# Side-chain replacements in a minibinder against GTP cyclohydrolase 1 type 2

The target was GTP cyclohydrolase 1 type 2 from Peptoniphilaceae, or possibly one domain of it.

Target sequence: MSYLKVEIFVPKKYVVELANDLNEADILKEGCYDYAFSTMEVEGHWRPLEGANPFDGTVGQVQTRPEVKMEFRIKEEEREEVQRIIDRVHPYEVPVVNYIPLA

Its binding site centered on a helical stretch, where nonpolar V15, V16 and A19 lay among K12, K13, E17 and N20, with the loop aromatics Y35 and F37 alongside. All structures and binding outcomes described here were computed predictions, not laboratory measurements.

Starting binder, 91 residues: DKEVERLRKEIKSLDKEFYKDVRKSDDAEELRKAVEKHIEKLSKVIEKYDFTPAIREILLGRLSALAIQLKLFDDFSDLVEEVEKLIEKVQ

The predicted pose of the binder on its target:
């Protein structure tokens, strides 16, 4: 069984919904524990360019915004369901999500 | 169990309304109002049920998750305390 580390960068106010949806799908379950994830407060940086439809910010100006990095492990076969949940909940047109293979 | 399924459906319904309110909030005050409304509705749902082990497990899971996630917000310590009071009722 291959495991992936998932890293999701998301505005703070969406963490409750995302955690609940992932947990209801048994994604955050590890043995006899659920809601098994970590959070870290980070600063996101980006600059919308011409043609962008920014969720937040102004075309041409570098932006910074406090965000939360959510981290947890999944089985490789759970990746598609995790991505569907993220796509449904995450406010950004192109959310930053990393899937990192674990030994 | 019919009572467990009814509780799960009610919580899911409350969650959907809460998530819509959160998505519409544009500042901390609007977000606070969304959270306050959600806590009030959870309190009313809790009063409808006898706390069998299965019901208790579902309620404690959802309430404790909410309390912890609300701690991400510096200004919501009073709301965290309100959720913790509901946890005490369920325990």
């Amino acid at each position: 069984m291959s495991y992936l580390k998932v890293e999701i960068f998301v505005p703070k106010k969406y963490v409750v919904e995302l955690a609940n949806d992932l947990n209801e799908a048994d994604i955050l379950k590890e043995g006899c524990y659920d809601y098994a994830f970590s959070t870290m407060e980070v600063e996101g940086h980006w600059r919308p360019l011409e043609g962008a439809n920014p969720f937040d910010g102004t075309v041409g100006q570098v932006q910074t915004r406090p965000e939360v990095k959510m981290e947890f492990r999944i089985k490789e076969e759970e990746r598609e369901e995790v991505q569907r949940i993220i796509d449904r909940v995450h406010p950004y047109e192109v959310p930053v999500v990393n899937y990192i293979p674990l030994a | 169990d019919k009572e467990v399924e009814r509780l799960r459906k009610e919580i899911k319904s409350l969650d959907k309304e809460f998530y819509k309110d959160v998505r519409k909030s544009d500042d901390a005050e609007e977000l606070r109002k969304a959270v306050e409304k959600h806590i009030e509705k959870l309190s009313k749902v809790i009063e409808k049920y006898d706390f069998t082990p299965a019901i208790r497990e579902i309620l404690l899971g959802r309430l404790s998750a909410l309390a912890i996630q609300l701690k991400l917000f510096d200004d919501f310590s009073d709301l965290v305390e309100e959720v913790e009071k509901l946890i005490e009722k369920v325990q």

From the binder's first helix, Y19 and R23 engaged target E17, and Y19 also hydrogen-bonded to target N20. Binder V22, S25, L31 and F73 surrounded target K13. Along the binder's third helix, R62 lay against target N20, A65 against target Y35, Q69 against target V16 and F37, and L72 against target K12 and V15.

Each variant was built from, and compared with, the best design so far, called the reference. Replacement positions always refer to the binder.

## D to Y at position 15, F to W at position 73

Scored against the target, this variant showed a large loss in predicted affinity. In the first helix, Y15 only grazed target N20, while loop residue W73 lay against target K12 and K13 as phenylalanine had. New hydrogen bonds appeared elsewhere, but binder E57 also approached the like-charged target D34. Repulsion or the bulkier rings may have hurt, though neither replacement was tested alone.

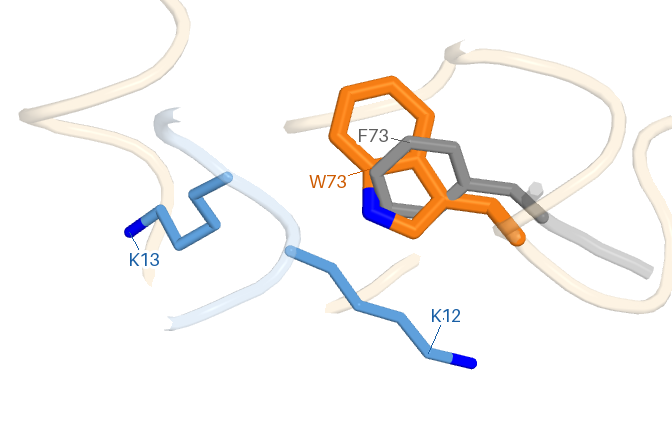
F to W at position 73 beside target K12 and K13, with the old side chain gray, the new one orange and target residues blue. Only one of the repeated predictions is pictured each time, with dashes for its possible hydrogen bonds; only those that persist from model to model count as bonds in the text.

## Y to M at position 19

Predicted affinity following this replacement turned out much lower. Methionine still rested against target E17 but lacked the hydroxyl to hydrogen-bond with target N20. Binder R62 picked up a bond to that asparagine, apparently without making up for the tyrosine's ring and polar tip.

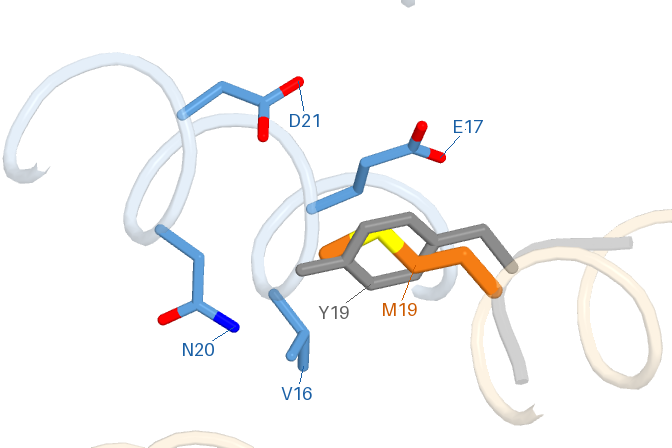
Y to M at position 19, with target V16, E17, N20 and D21.

## R to Q at position 23, L to Y at position 72

For this pair, modelled binding was lower. Q23 touched target Y14 and exchanged the salt bridge with target E17 for a hydrogen bond. Y72 kept leucine's contacts, reached target V68 and hydrogen-bonded to target T39, while binder K12 paired with target E24. Losing the charge at position 23 plausibly outweighed these additions, although the two effects were not separated.

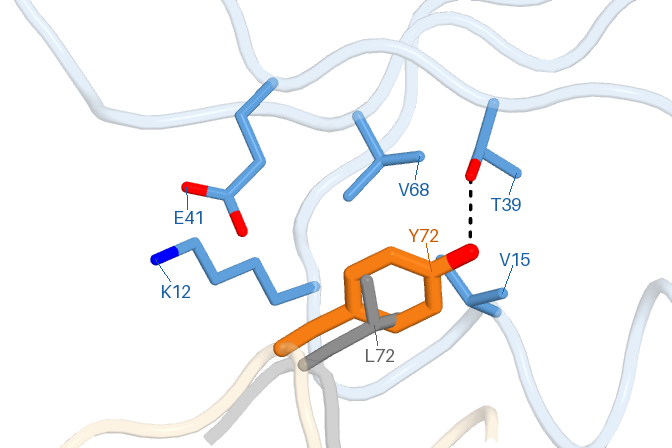
L to Y at position 72, with target K12, V15, T39, E41 and V68.

## Y to M at position 19, Q to F at position 69

In this variant, the predicted bond with the target was far weaker than in the reference. M19 again lost the hydrogen bond to target N20. F69 stayed on target V16 but traded target F37 for K13. Since M19 alone had fared very poorly, the result said little about phenylalanine.

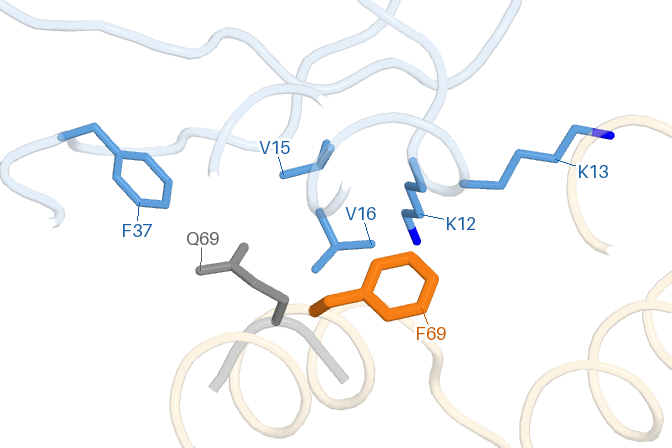
Q to F at position 69, with target K12, K13, V15, V16 and F37.

## Y to N at position 19, L to Q at position 72

This variant showed a large loss in computed affinity. The short N19 hydrogen-bonded to target E17 in place of N20, so a polar group did not by itself reproduce tyrosine's reach. Q72 kept the backbone hydrogen bond with target K12 but left target V15. Either change could have contributed.

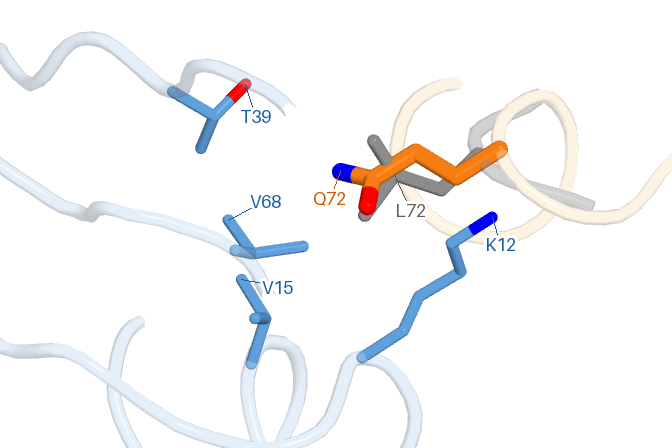
L to Q at position 72, with target K12, V15, T39 and V68.

## D to M at position 15

Predicted affinity turned out essentially unchanged. Aspartate had made no lasting target contact, and methionine merely brushed target N20. Binder R62 switched from packing against that asparagine to hydrogen-bonding with it, and binder Q69 bonded to it too. The rearrangement brought no clear benefit, and the starting design remained the reference.

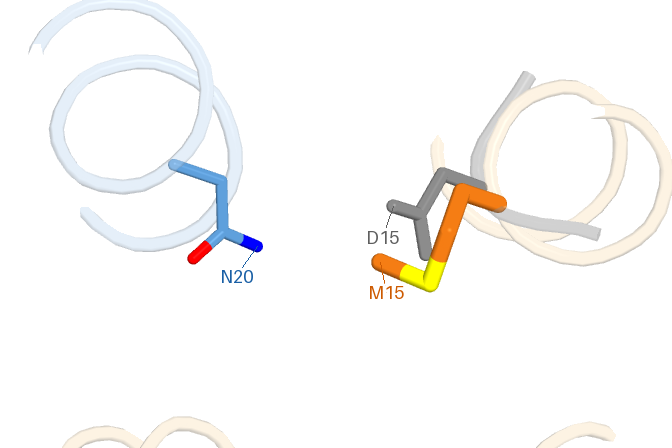
D to M at position 15, with target N20.

## K to R at position 16, A to I at position 65

For this pair, predicted binding was higher. Alanine had touched only target Y35, whereas isoleucine also reached target A19 and F37. Binder R62 gained a hydrogen bond to target Y35, and binder L72 met target E41. Position 16, in the first helix, had no stable contact before or after, so better filling of the nonpolar patch was the likelier cause, though it was not isolated. Both replacements were carried into the new reference.

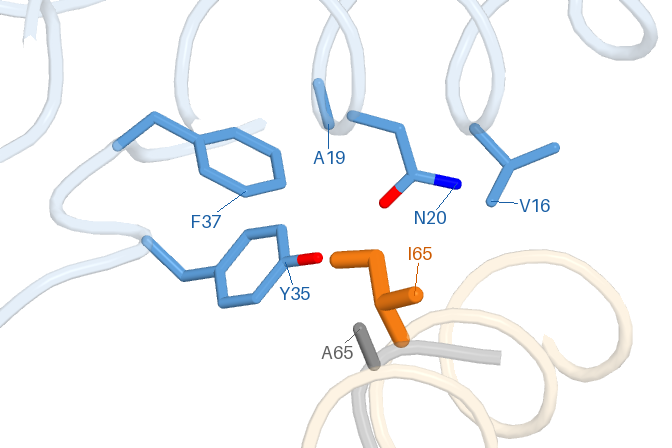
A to I at position 65, with target V16, A19, N20, Y35 and F37.

## R to M at position 23

In this variant, the modelled bond with the target was far weaker than in the reference. The salt bridge to target E17 vanished, leaving only glancing contact with target K13 and Y14. Methionine is long and flexible but uncharged, so this single replacement pointed to the importance of the charge pair.

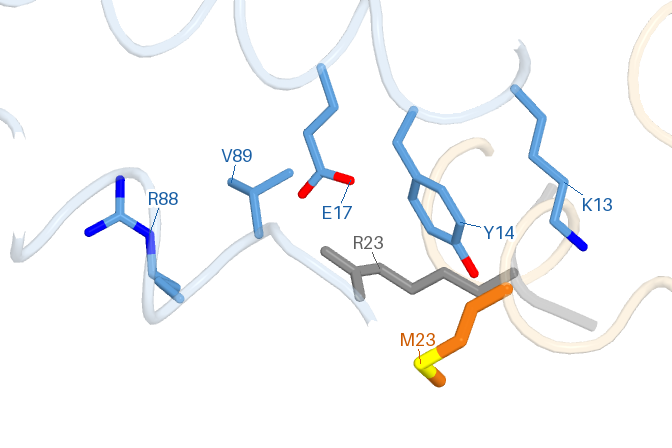
R to M at position 23, with target K13, Y14, E17, R88 and V89.

## T to V at position 52

Scored against the target, this variant showed no real change in predicted affinity. The two side chains are similar in shape, and neither made a lasting target contact from this loop. Threonine stayed.

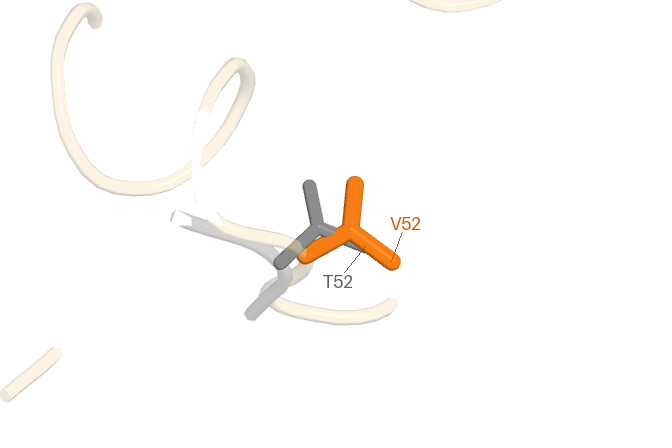
T to V at position 52, with no target residue near enough to draw.

## L to G at position 72

Computed affinity following this replacement turned out about the same. Glycine gave up leucine's packing against target V15, E41 and V68 but kept the backbone hydrogen bond with target K12, which needs no side chain. That packing apparently added little overall, a reminder that a contact need not be an important one. The reference kept leucine.

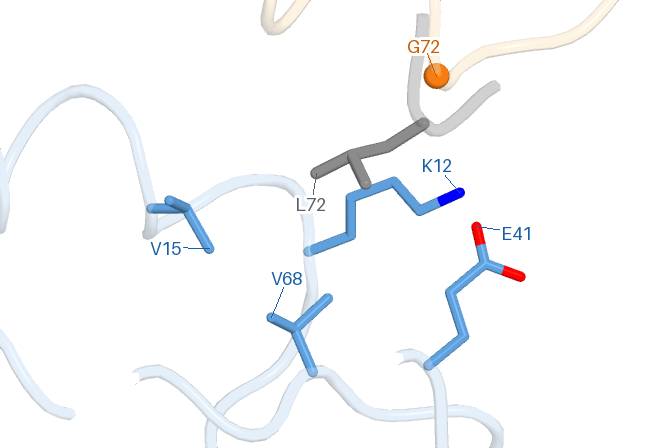
L to G at position 72, with target K12, V15, E41 and V68.

## I to L at position 65

For this replacement, predicted binding held steady. Leucine covered target A19, Y35 and F37 as isoleucine had, and added target V16. The patch seemed to accept either branching pattern in a nonpolar side chain of this size. Isoleucine was retained.

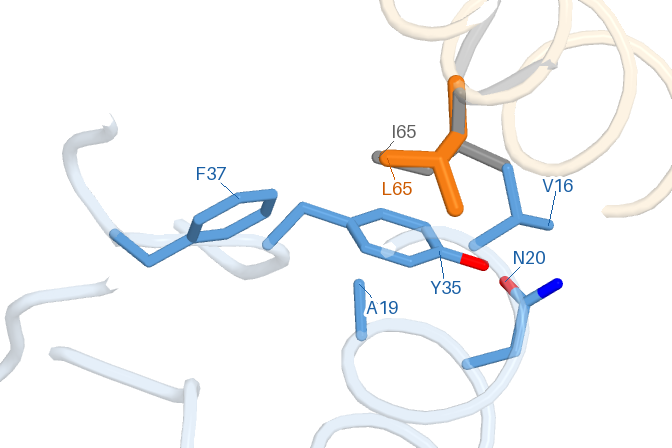
I to L at position 65, with target V16, A19, N20, Y35 and F37.

## F to V at position 73

Here the predicted bond with the target was weaker than in the reference. Phenylalanine had lain against target K12 and K13, while valine made no persistent contact. Lysine offers a nonpolar stretch below its charged tip, and valine was probably too short to reach it from the loop.

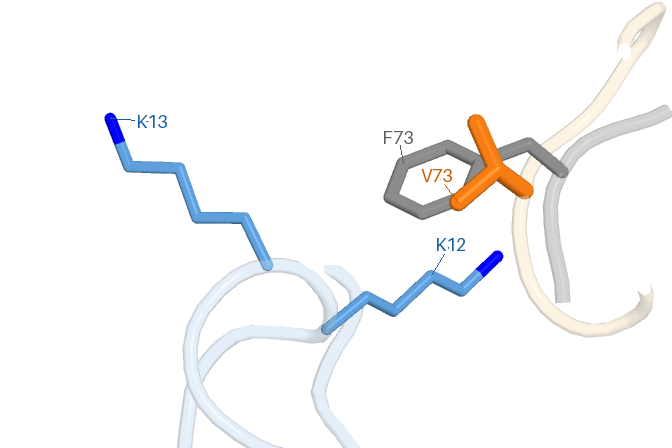
F to V at position 73, with target K12 and K13.

## L to R at position 66

This variant showed a loss in modelled affinity. The third-helix leucine had no stable target contact, and arginine only skimmed target V16, so the contacts did not explain the result. A charge in nonpolar surroundings was one possible cause.

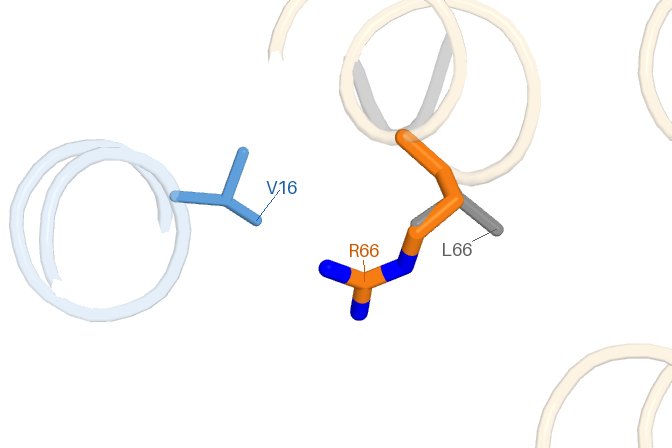
L to R at position 66, with target V16.

## Y to M at position 19, with R16 and I65 present

Predicted affinity following this replacement turned out much lower, as it had on the starting design. Methionine kept contact with target E17 and lost the hydrogen bond to target N20. Binder R23 gained contact with target Y14 and a hydrogen bond to the backbone of target V89, but neither these nor the fuller packing at position 65 appeared to make tyrosine dispensable.

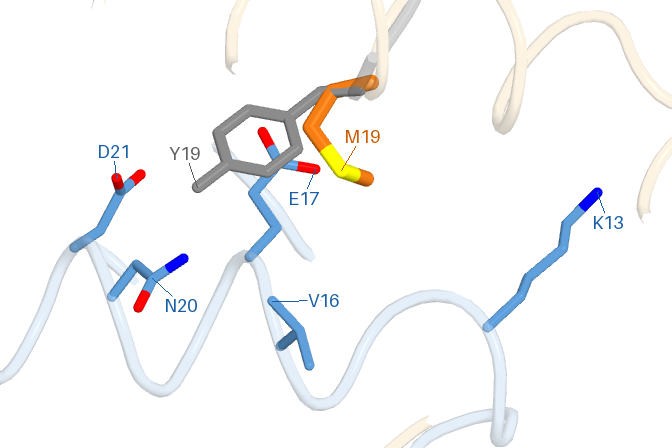
Y to M at position 19, with target K13, V16, E17, N20 and D21.

## Y to L at position 19, R to E at position 23

For this pair, computed binding was far lower. L19 lay against target Y14 and E17, and E23 against target Y14, but both the hydrogen bond to target N20 and the salt bridge to target E17 were gone. Binder D15 also came close to that glutamate. An acidic target residue thus faced a more acidic helix, which probably added repulsion.

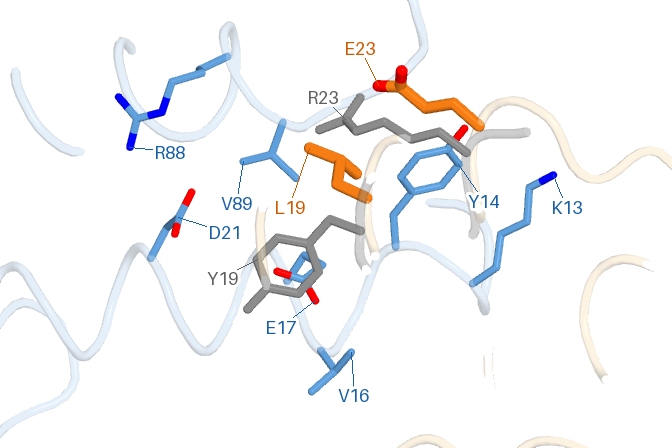
Y to L at position 19 and R to E at position 23, with target residues including K13, Y14, E17 and D21.

## L to K at position 31, L to V at position 66

In this variant, the predicted bond with the target was far weaker than in the reference. Position 31, in the second helix, lost its contact with target K13, and position 66 still had none. Target K13 formed a salt bridge with binder D26 but lost its backbone hydrogen bonds with binder V22 and S25, while binder I65 left target A19. The new positive charge may have displaced the target lysine, although a contribution from V66 could not be excluded.

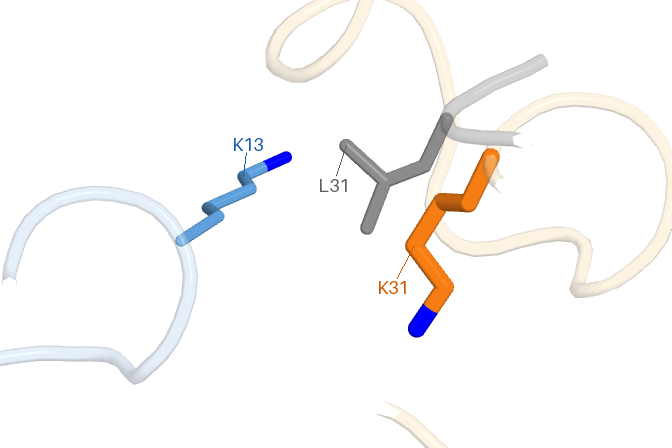
L to K at position 31, with target K13.

## Q to V at position 69

Scored against the target, this variant showed a gain in predicted affinity. Valine lay against target V15 and V16, just as glutamine did in the reference, so new partners did not explain the gain. A compact nonpolar side chain presumably suited the two valines better than a flexible amide, which is costly to remove from water. This variant became the reference.

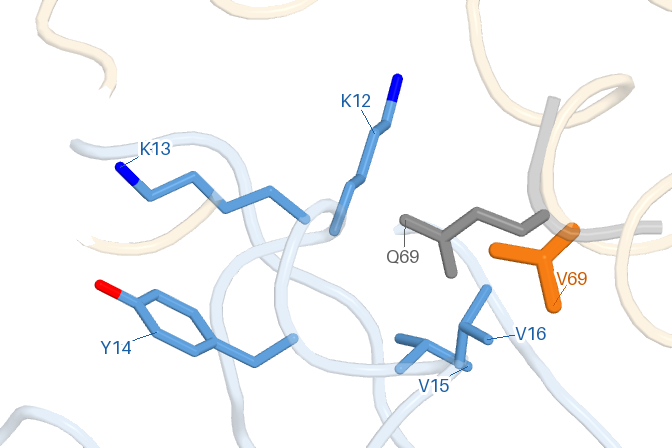
Q to V at position 69, with target K12, K13, Y14, V15 and V16.

## K to R at position 41, V to L at position 45

Modelled affinity turned out about the same. Both were conservative replacements in the second helix, and neither position engaged the target consistently before or after. They were not carried forward.

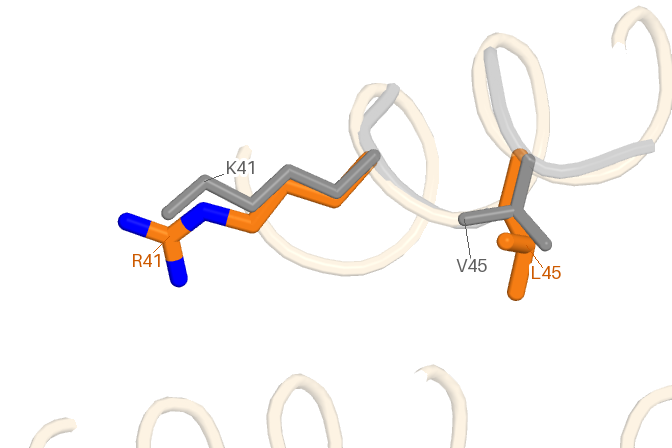
K to R at position 41 and V to L at position 45, with no target residue near enough to draw.

## R to L at position 23, L to F at position 66

For this pair, predicted binding was far lower. L23 touched target Y14 but could not form the salt bridge with target E17, and F66 lost leucine's faint contact with target V16. Elsewhere, binder L31 left target K13 and binder I65 left target A19, while binder L72 met target V15 and binder K12 replaced R62 as the partner of target E24. The outcome fitted the earlier removals of R23, though F66 may have shared responsibility.

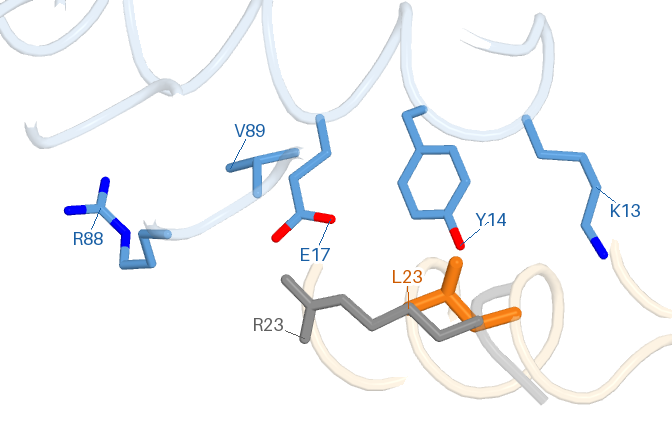
R to L at position 23, with target K13, Y14, E17, R88 and V89.

## The final design and what the target favored

The best design carried K to R at position 16, A to I at position 65 and Q to V at position 69. It was predicted to bind better than the starting design, and its interface was modelled with confidence.

Final binder: DKEVERLRKEIKSLDREFYKDVRKSDDAEELRKAVEKHIEKLSKVIEKYDFTPAIREILLGRLSILAIVLKLFDDFSDLVEEVEKLIEKVQ

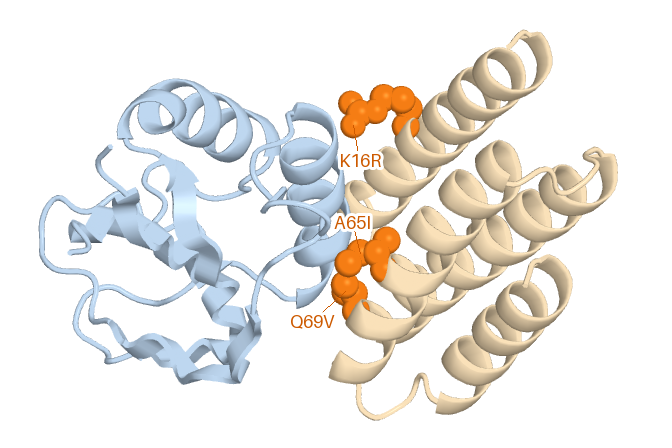
The final complex, with the target pale blue, the binder pale orange and the side chains that differ from the start as orange spheres.

The predictions favored specific polar partners on the binder's first helix: tyrosine at position 19, lying against target E17 and hydrogen-bonding to target N20, and arginine at position 23, forming a salt bridge with target E17. Every variant that replaced either fared worse, even when it gained other contacts.

On the third helix, they favored branched nonpolar side chains: isoleucine or leucine at position 65 against target A19, Y35 and F37, and valine at position 69 against target V15 and V16. Around target K12 and K13, they favored phenylalanine at position 73 and, less certainly, leucine at position 31, with the backbone hydrogen bonds of binder V22 and S25 intact. Position 72 tolerated losing its side chain, and conservative replacements at positions 41, 45 and 52 made little difference.

The predictions argued against removing or reversing the charge at position 23, giving up tyrosine's reach at position 19, shortening position 73 to valine, or placing arginine at position 66.